Substitutions in a nanobody against alkaline shock protein 23

Target, bacterial alkaline shock protein 23: MAKENLGNVKIEHEVLAAIAAAAAGKVSGVSRIIPGFVGGLAELFGRSAPQHSVKVTVREECLFFELAVEVLYGKDVPQLAWEVQKAVKEAVEAMTGMRVAKVDVEVRGLKVVPEKA

Starting nanobody: QVQLVESGGGPVEAGGSLRLSCAASGRTASSYDMAWFRQAPGKEREFLSVLFAAIGLPSIADSVKGRFTMSRDPAKITVYLQMNGLKPEDTAVYYCAAGKVPGFGRAFLPSAYDDWGQGTQVTVSS

The predicted pose of the binder on its target:
């Protein structure tokens, strides 16, 4: 295996958060990651950068994530929350080799599609 | 296949700065992960930085962190390597690389990248 450069590159928390945000955003039924929920004053930047809405805590070799999502109306919310947890864990572990111990997902909003078939 | 063209190299005095550019062209070039490597005479290629297309934020090797910065022009398929505080030890051929890289464990390997530029020479004199 190439060098174990994860410690040598020091994957920054912003990068870890970005991986998590990208993975969560790809889950079908997630309309967006809610800014400012876990980032405190993140919305004061005037930007909707998803990595600034994901809280990352690193303890020893384990990662802990916290995020809130808005989901499309009519989706199975508990199932969707579980899919977000799984997607984040799998993506972060695959890209970094670091162990994800916990992904806390809160569903904080519903997006209603104005037009129905 | 992505075609890569590096530019911006040349001689520079120690302590100076250079900005390298890598222009990518070809179909789907914007979906490729991009990296900078360098190769000093008699040494193996050394990983410097990677920008994963999916996350849009670069990661920099510890050996050059604080001096080198990677960025991308959002209007073009061009990546940059800003090099500050250059030392004679930074003398090398600098390469831009592109590929579909599965993660950080593979990002340090030249074999993870499918397409390479011709390289640009950076020579730092004392």
């Amino acid at each position: 295996m190439a060098k174990e450069n994860l410690g040598n590159v020091k994957i920054e928390h912003e990068v870890l958060a970005a991986i998590a945000a990208a993975a969560a955003g790809k889950v079908s039924g997630v309309s967006r990651i809610i800014p400012g929920f876990v980032g405190g004053l993140a919305e004061l930047f005037g930007r909707s950068a998803p990595q600034h809405s994901v809280k990352v805590t690193v303890r020893e070799e384990c990662l802990f994530f916290e995020l809130a999502v808005e989901v499309l109306y009519g989706k199975d919310v508990p199932q969707l929350a579980w899919e977000v947890q799984k997607a984040v864990k799998e993506a972060v572990e695959a890209m970094t080799g670091m162990r994800v111990a916990k992904v806390d997902v809160e569903v904080r909003g519903l997006k209603v599609v104005p037009e129905k078939a | 296949q992505v075609q890569l063209v590096e530019s911006g190299g040349g001689p520079v005095e120690a302590g100076g700065s250079l900005r390298l550019s890598c222009a990518a062209s070809g179909r789907t070039a914007s979906s490729y992960d991009m990296a900078w490597f360098r190769q000093a005479p008699g040494k193996e290629r050394e990983f410097l930085s990677v920008l994963f297309a999916a996350i849009g934020l670069p990661s920099i090797a510890d050996s050059v962190k604080g001096r080198f910065t990677m960025s991308r022009d959002p209007a073009k398929i061009t990546v940059y390597l800003q090099m500050n505080g250059l030392k004679p030890e930074d003398t090398a051929v600098y390469y831009c690389a592109a590929g579909k890289v599965p993660g950080f464990g593979r990002a340090f390997l030249p074999s993870a990248y499918d397409d390479w530029g011709q390289g640009t020479q950076v020579t730092v004199s004392s």

The site examined on the target comprised a loop from Leu6 to Glu12, helical residues between Glu14 and Lys26, Gln51, and a helix end running from Ala94 into Gly97. All substitutions were in the nanobody, numbered sequentially rather than by an antibody scheme. Nothing was measured in the lab; every structure and outcome was computed. Each mutant was compared with the baseline, the best design up to that point.

The first mutant combined F52M in CDR2 with F104Y and G105R in CDR3. The starting design had no reliable pose, so the old residues had no assignable contacts. The variant was predicted to engage the target more strongly and became the baseline. Met52 lay against target Met95, and Arg105 against target Thr96. Tyr104 covered target Val9, Ile11, Val15, Ile19 and Met95, and made a main-chain hydrogen bond with Met95. A ring plausibly suited this greasy patch, although the old residue was also aromatic and no substitution could be credited alone.

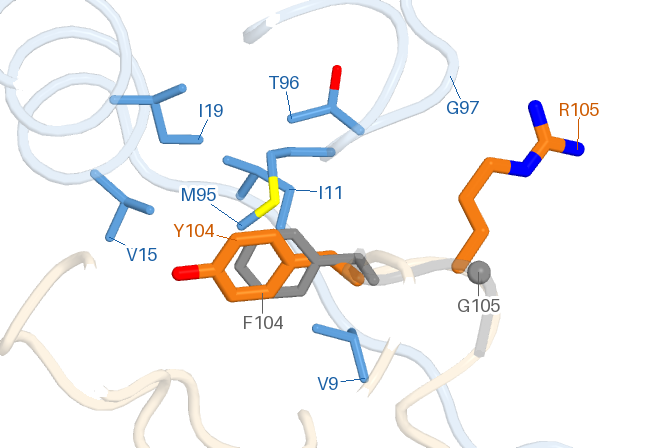
F104Y and G105R near target Ile11, Met95 and Thr96, with old side chains gray, new ones orange and target residues blue. Only one of the repeated predictions is pictured each time, with dashes for its possible hydrogen bonds; only those that persist from model to model count as bonds in the text.

L57Y in CDR2 was paired with R105Y and F108P in CDR3. Leu57 had rested on target Glu14 and Val15, Arg105 on Thr96, and Phe108 had grazed Gly7 and Val9. The set was a large predicted loss for binding and was dropped. No reliable pose remained. Tyrosine may have crowded a contact, or proline constrained the loop.

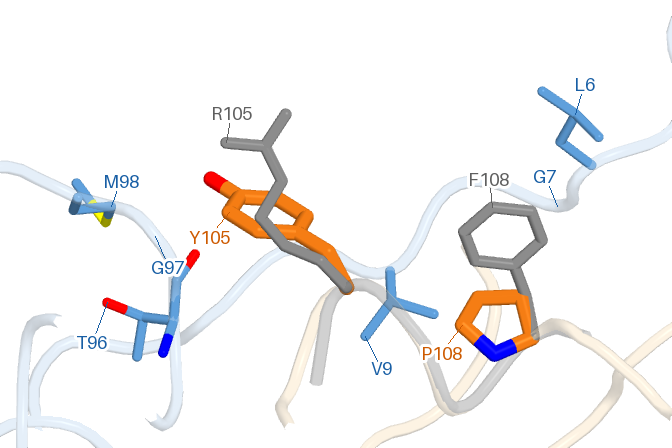
R105Y and F108P, overlaid on the earlier pose, near target Gly7, Val9 and Thr96.

The next mutant carried G56D in CDR2 and P102L and G103S in CDR3. Gly56 had no persistent contact, while Pro102 and Gly103 brushed target Ala94 and Met95. The computed effect was favorable for binding, and all three were kept. Ser103 packed against target Met95 and hydrogen-bonded to its backbone, whereas Asp56 and Leu102 added no contacts. A small hydroxyl suits the exposed carbonyls at a helix end, making serine a plausible contributor.

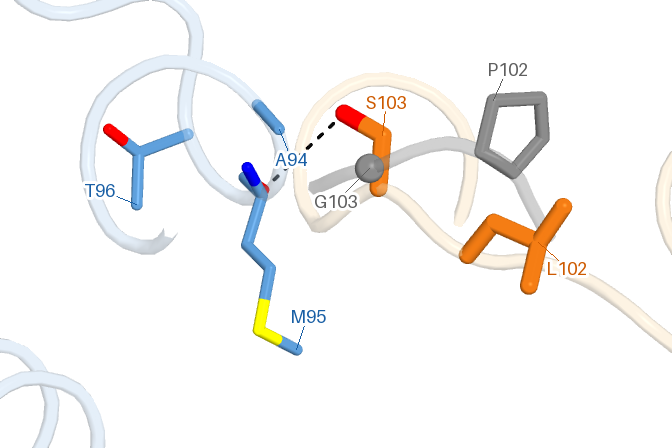
G103S and P102L beside target Ala94, Met95 and Thr96.

S59N in CDR2 was tried with L102F and Y104N. Ser59 had skimmed target Val9 and Lys10, Leu102 had skimmed Ala94 and Met95, and Tyr104 had covered the hydrophobic patch. The model suggested that the trio severely hindered recognition, and it was discarded. The pose became unreliable, perhaps because small, polar asparagine could not replace the ring at 104.

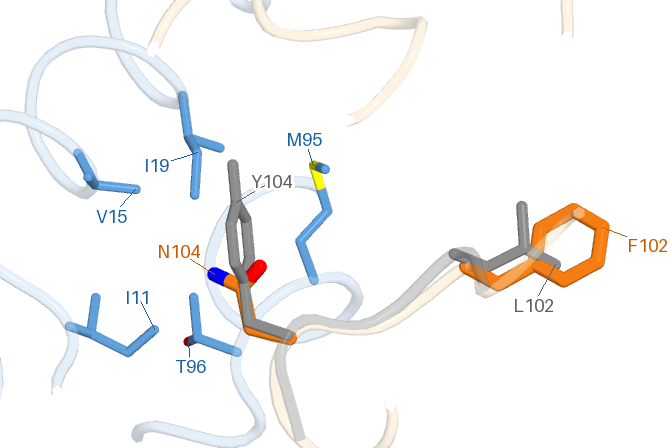
Y104N and L102F, overlaid on the earlier pose, near target Ile11, Val15 and Met95.

L102E and S103Y altered the marginal leucine and the serine bonded to target Met95. This variant was predicted to engage the target far less strongly and was set aside. It could not be placed with confidence. Tyrosine may have been too large for the serine's position, or glutamate repelled by the helix end's partial negative charge.

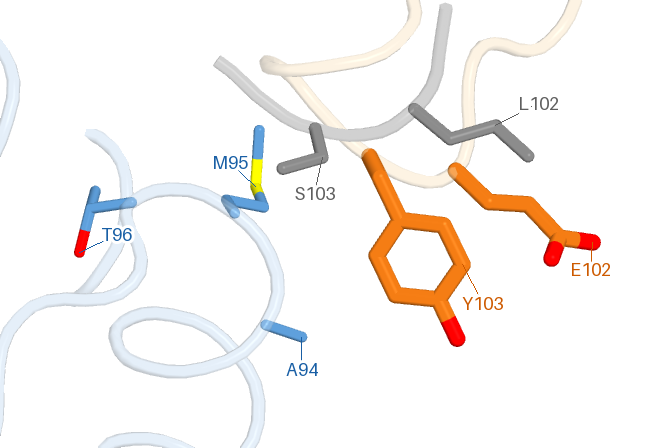
S103Y and L102E beside target Ala94, Met95 and Thr96.

A54L in CDR2 came with F108G. Ala54 had just reached target Ala22 and Lys26, and Phe108 by then lay against target Leu6. The pair was a predicted gain for binding and became the baseline. Leu54 packed against target Ala22, Lys26 and Met95, probably filling space that alanine left open. Gly108 only grazed target Gly7 and Val9, but may have let CDR3 settle. Tyr104 regained contact with target Val9, while Leu57 left target Gln51.

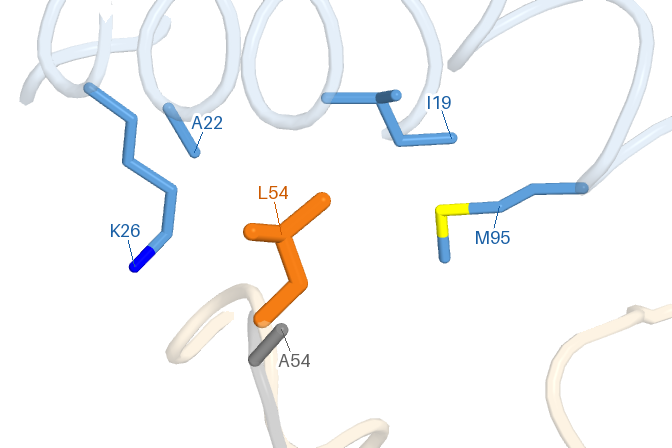
A54L among target Ile19, Ala22, Lys26 and Met95.

P58A replaced a CDR2 proline that brushed target Val15. The computed effect was about neutral for binding, and the baseline stood. Ala58 made no persistent contact, suggesting that the proline's light touch and rigidity mattered little.

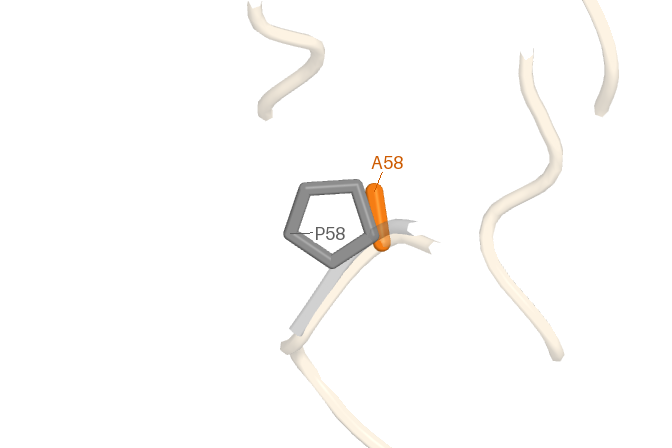
P58A, with no target residue close enough to draw.

Y104R replaced the ring lying on target Val9, Ile11, Val15 and Met95. The model suggested that it greatly hindered recognition, so tyrosine stayed. No dependable pose was found. This single change pointed to position 104 as an anchor, where burying a charge among hydrophobic side chains was probably costly.

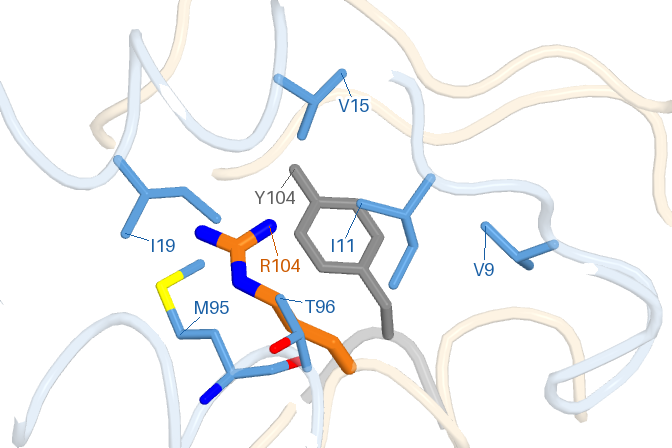
Y104R, overlaid on the earlier pose, near target Val9, Ile11, Val15 and Met95.

P58Y returned to the proline at the edge of target Val15. The variant was predicted to engage the target much less strongly and was dropped. It had no reliable pose. Since alanine had been tolerated, the likely problem was tyrosine's bulk rather than the loss of proline.

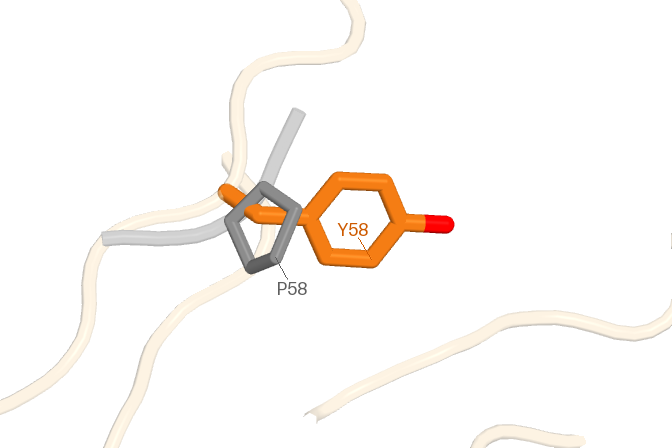
P58Y, overlaid on the earlier pose, with no target residue close enough to draw.

M52F and Y104F restored two starting residues. Met52 had touched target Met95, and Tyr104 had filled the hydrophobic patch. The pair was a predicted loss for binding and was not kept. Phe52 still met target Met95. Phe104 held the main-chain bond and most of the patch, trading target Val9 for Ile19 and Thr96, but Ser103 lost its hydrogen bond. A rigid ring at 52 or the missing hydroxyl at 104 may have nudged CDR3.

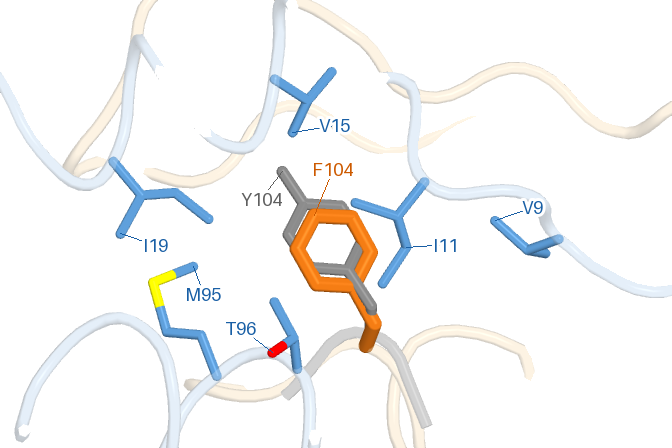
Y104F among target Val9, Ile11, Val15, Ile19, Met95 and Thr96.

I55T in CDR2 was combined with L102I and Y104R. Ile55 had packed against target Ala18 and Ile19, Leu102 had grazed the helix end, and Tyr104 had occupied its patch. The computed effect was strongly unfavorable for binding, and the baseline was retained. The pose was lost, as with Y104R alone, so little could be learned about the other two substitutions.

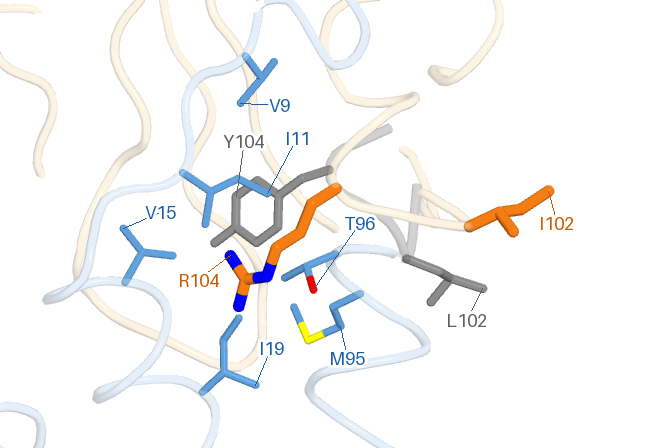
Y104R and L102I, overlaid on the earlier pose, near target Ile11, Val15 and Met95.

Y104K put lysine in place of the ring on target Val9, Ile11, Val15 and Met95. The model suggested that it sharply hindered recognition, and it was discarded. No trustworthy pose emerged. As with arginine, a charged chain apparently could not stand in for a broad aromatic face.

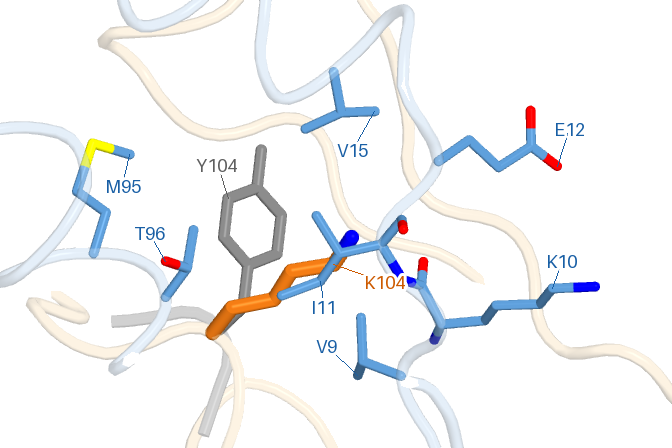
Y104K, overlaid on the earlier pose, near target Val9, Ile11, Glu12 and Met95.

S59Q, L102Y and G108Y enlarged three lightly engaged residues. Ser59 had skimmed target Val9, Lys10 and Val15, Leu102 the helix end, and Gly108 target Gly7 and Val9. The variant was predicted to engage the target less strongly and was not carried forward. Gln59 hydrogen-bonded to the backbone of target Lys10 and Glu12 and touched Ile11, Tyr108 packed against target Val9, and Tyr102 grazed target Met95. However, the pose shifted. Leu57 regained target Gln51, but framework Phe47 left target Val9, and Leu54 left target Ala22 and Met95. The new contacts seemingly cost more valuable packing.

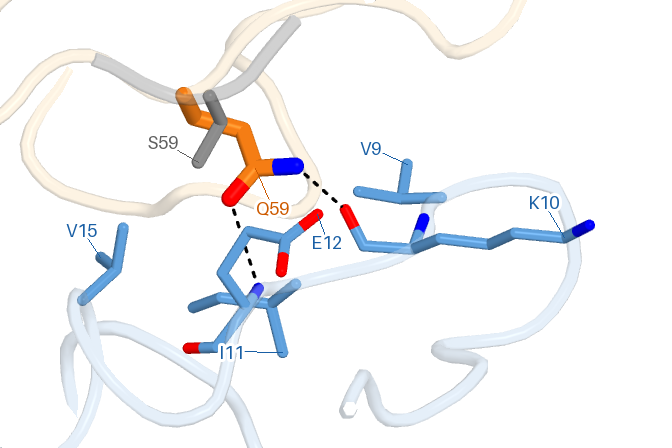
S59Q beside target Val9, Lys10, Ile11, Glu12 and Val15.

V101K changed a CDR3 valine with no persistent target contact. It was a predicted gain for binding and became the baseline. Lys101 made no lasting contact either, so direct interactions did not explain the result. Elsewhere, Tyr104 and Arg105 gained main-chain hydrogen bonds with target Val9 and Asn8, respectively, and Leu54 reached target Ile19, while Ser103 stopped packing against target Met95. The lysine may have acted through loop shape.

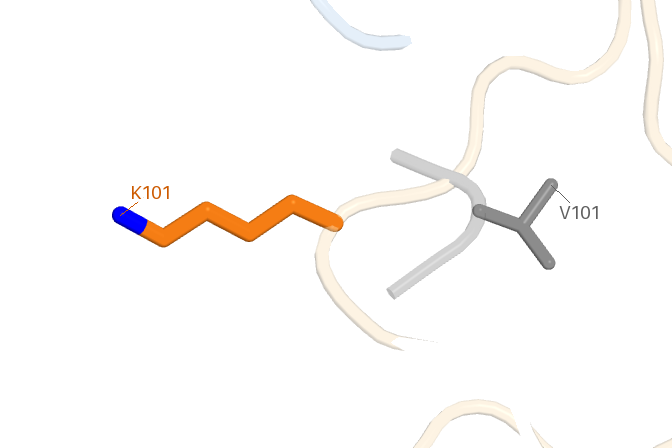
V101K, with the old binder overlaid on the new pose and no target residue close enough to draw.

L57V, S103N and Y104F were made together. Leu57 had rested on target Glu14 and Val15, Ser103 had bonded to target Met95, and Tyr104 had held the patch and two main-chain bonds. The computed effect was roughly neutral for binding, leaving the baseline unchanged. Val57 kept its partners and added target Ala18, and Phe104 reproduced the tyrosine's contacts. Asn103 packed against target Met95 without the hydrogen bond, and Arg105 left target Thr96. The ring at 104 thus seemed to matter more than its hydroxyl.

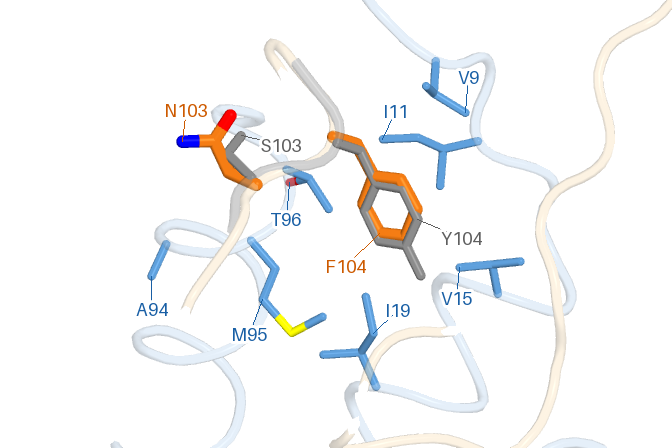
Y104F and S103N near target Val9, Ile11, Val15 and Met95.

L102A shortened a leucine that only brushed target Met95. The model suggested that it hindered recognition, so leucine stayed. Ala102 had no persistent contact, and although Ala107 gained packing against target Val9, Ser103 lost its hydrogen bond. Leucine may have helped position its neighbor.

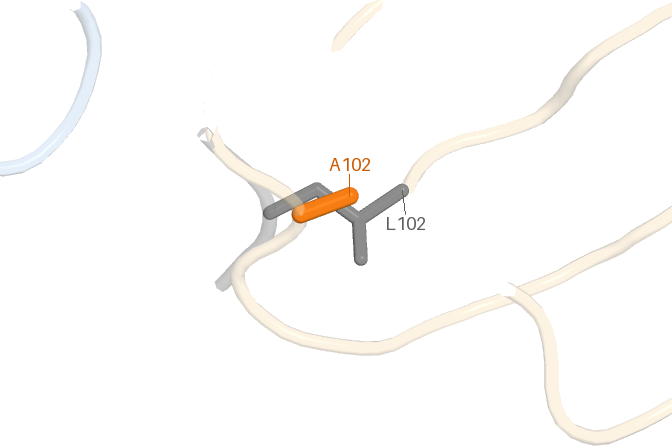
L102A, with no target residue close enough to draw.

The best design was the V101K mutant, which also carried F52M, A54L, G56D, P102L, G103S, F104Y, G105R and F108G. It had a confidently modelled interface and was predicted to bind far better than the start.

Final nanobody: QVQLVESGGGPVEAGGSLRLSCAASGRTASSYDMAWFRQAPGKEREFLSVLMALIDLPSIADSVKGRFTMSRDPAKITVYLQMNGLKPEDTAVYYCAAGKKLSYRRAGLPSAYDDWGQGTQVTVSS

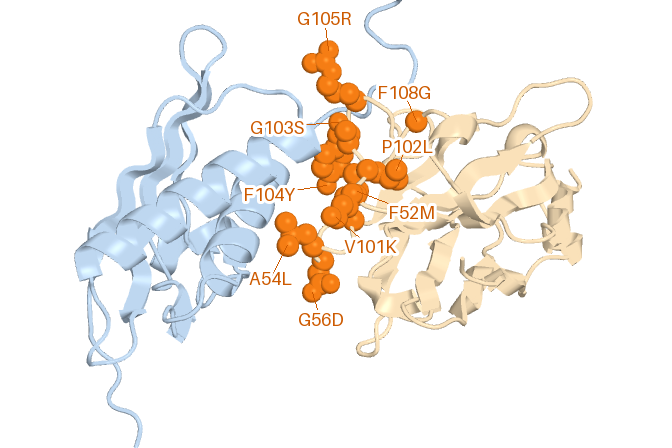
The final complex, with the target pale blue, the binder pale orange and side chains differing from the start as orange spheres.

The predictions favored, above all, an aromatic ring at binder position 104, over target Val9, Ile11, Val15 and Met95. Around it they favored flexible or aliphatic hydrophobic side chains in CDR2: Met52 on target Met95, Leu54 among Ile19, Ala22, Lys26 and Met95, Ile55 on Ala18 and Ile19, and leucine or valine at 57 on Glu14 and Val15.

The favored design also met the target's exposed backbone. Small, polar Ser103 bonded to target Met95, while the main chain of Tyr104 paired with target Val9 and Met95, that of Arg105 with Asn8, and those of Ala107 and Gly108 with Gly7. At the edges, Leu109 covered target Leu6 and Gly7, framework Phe47 touched target Val9, and framework Lys65 formed a salt bridge with target Glu12. Lys101 and Leu102 were preferred to valine and alanine, respectively, despite little direct contact.

The predictions disfavored positive charge at 104, a bulky ring at 58 and trimming Leu102. Less certainly, because these changes came in groups, they disfavored asparagine at 104 and added bulk at 59, 103 or 108.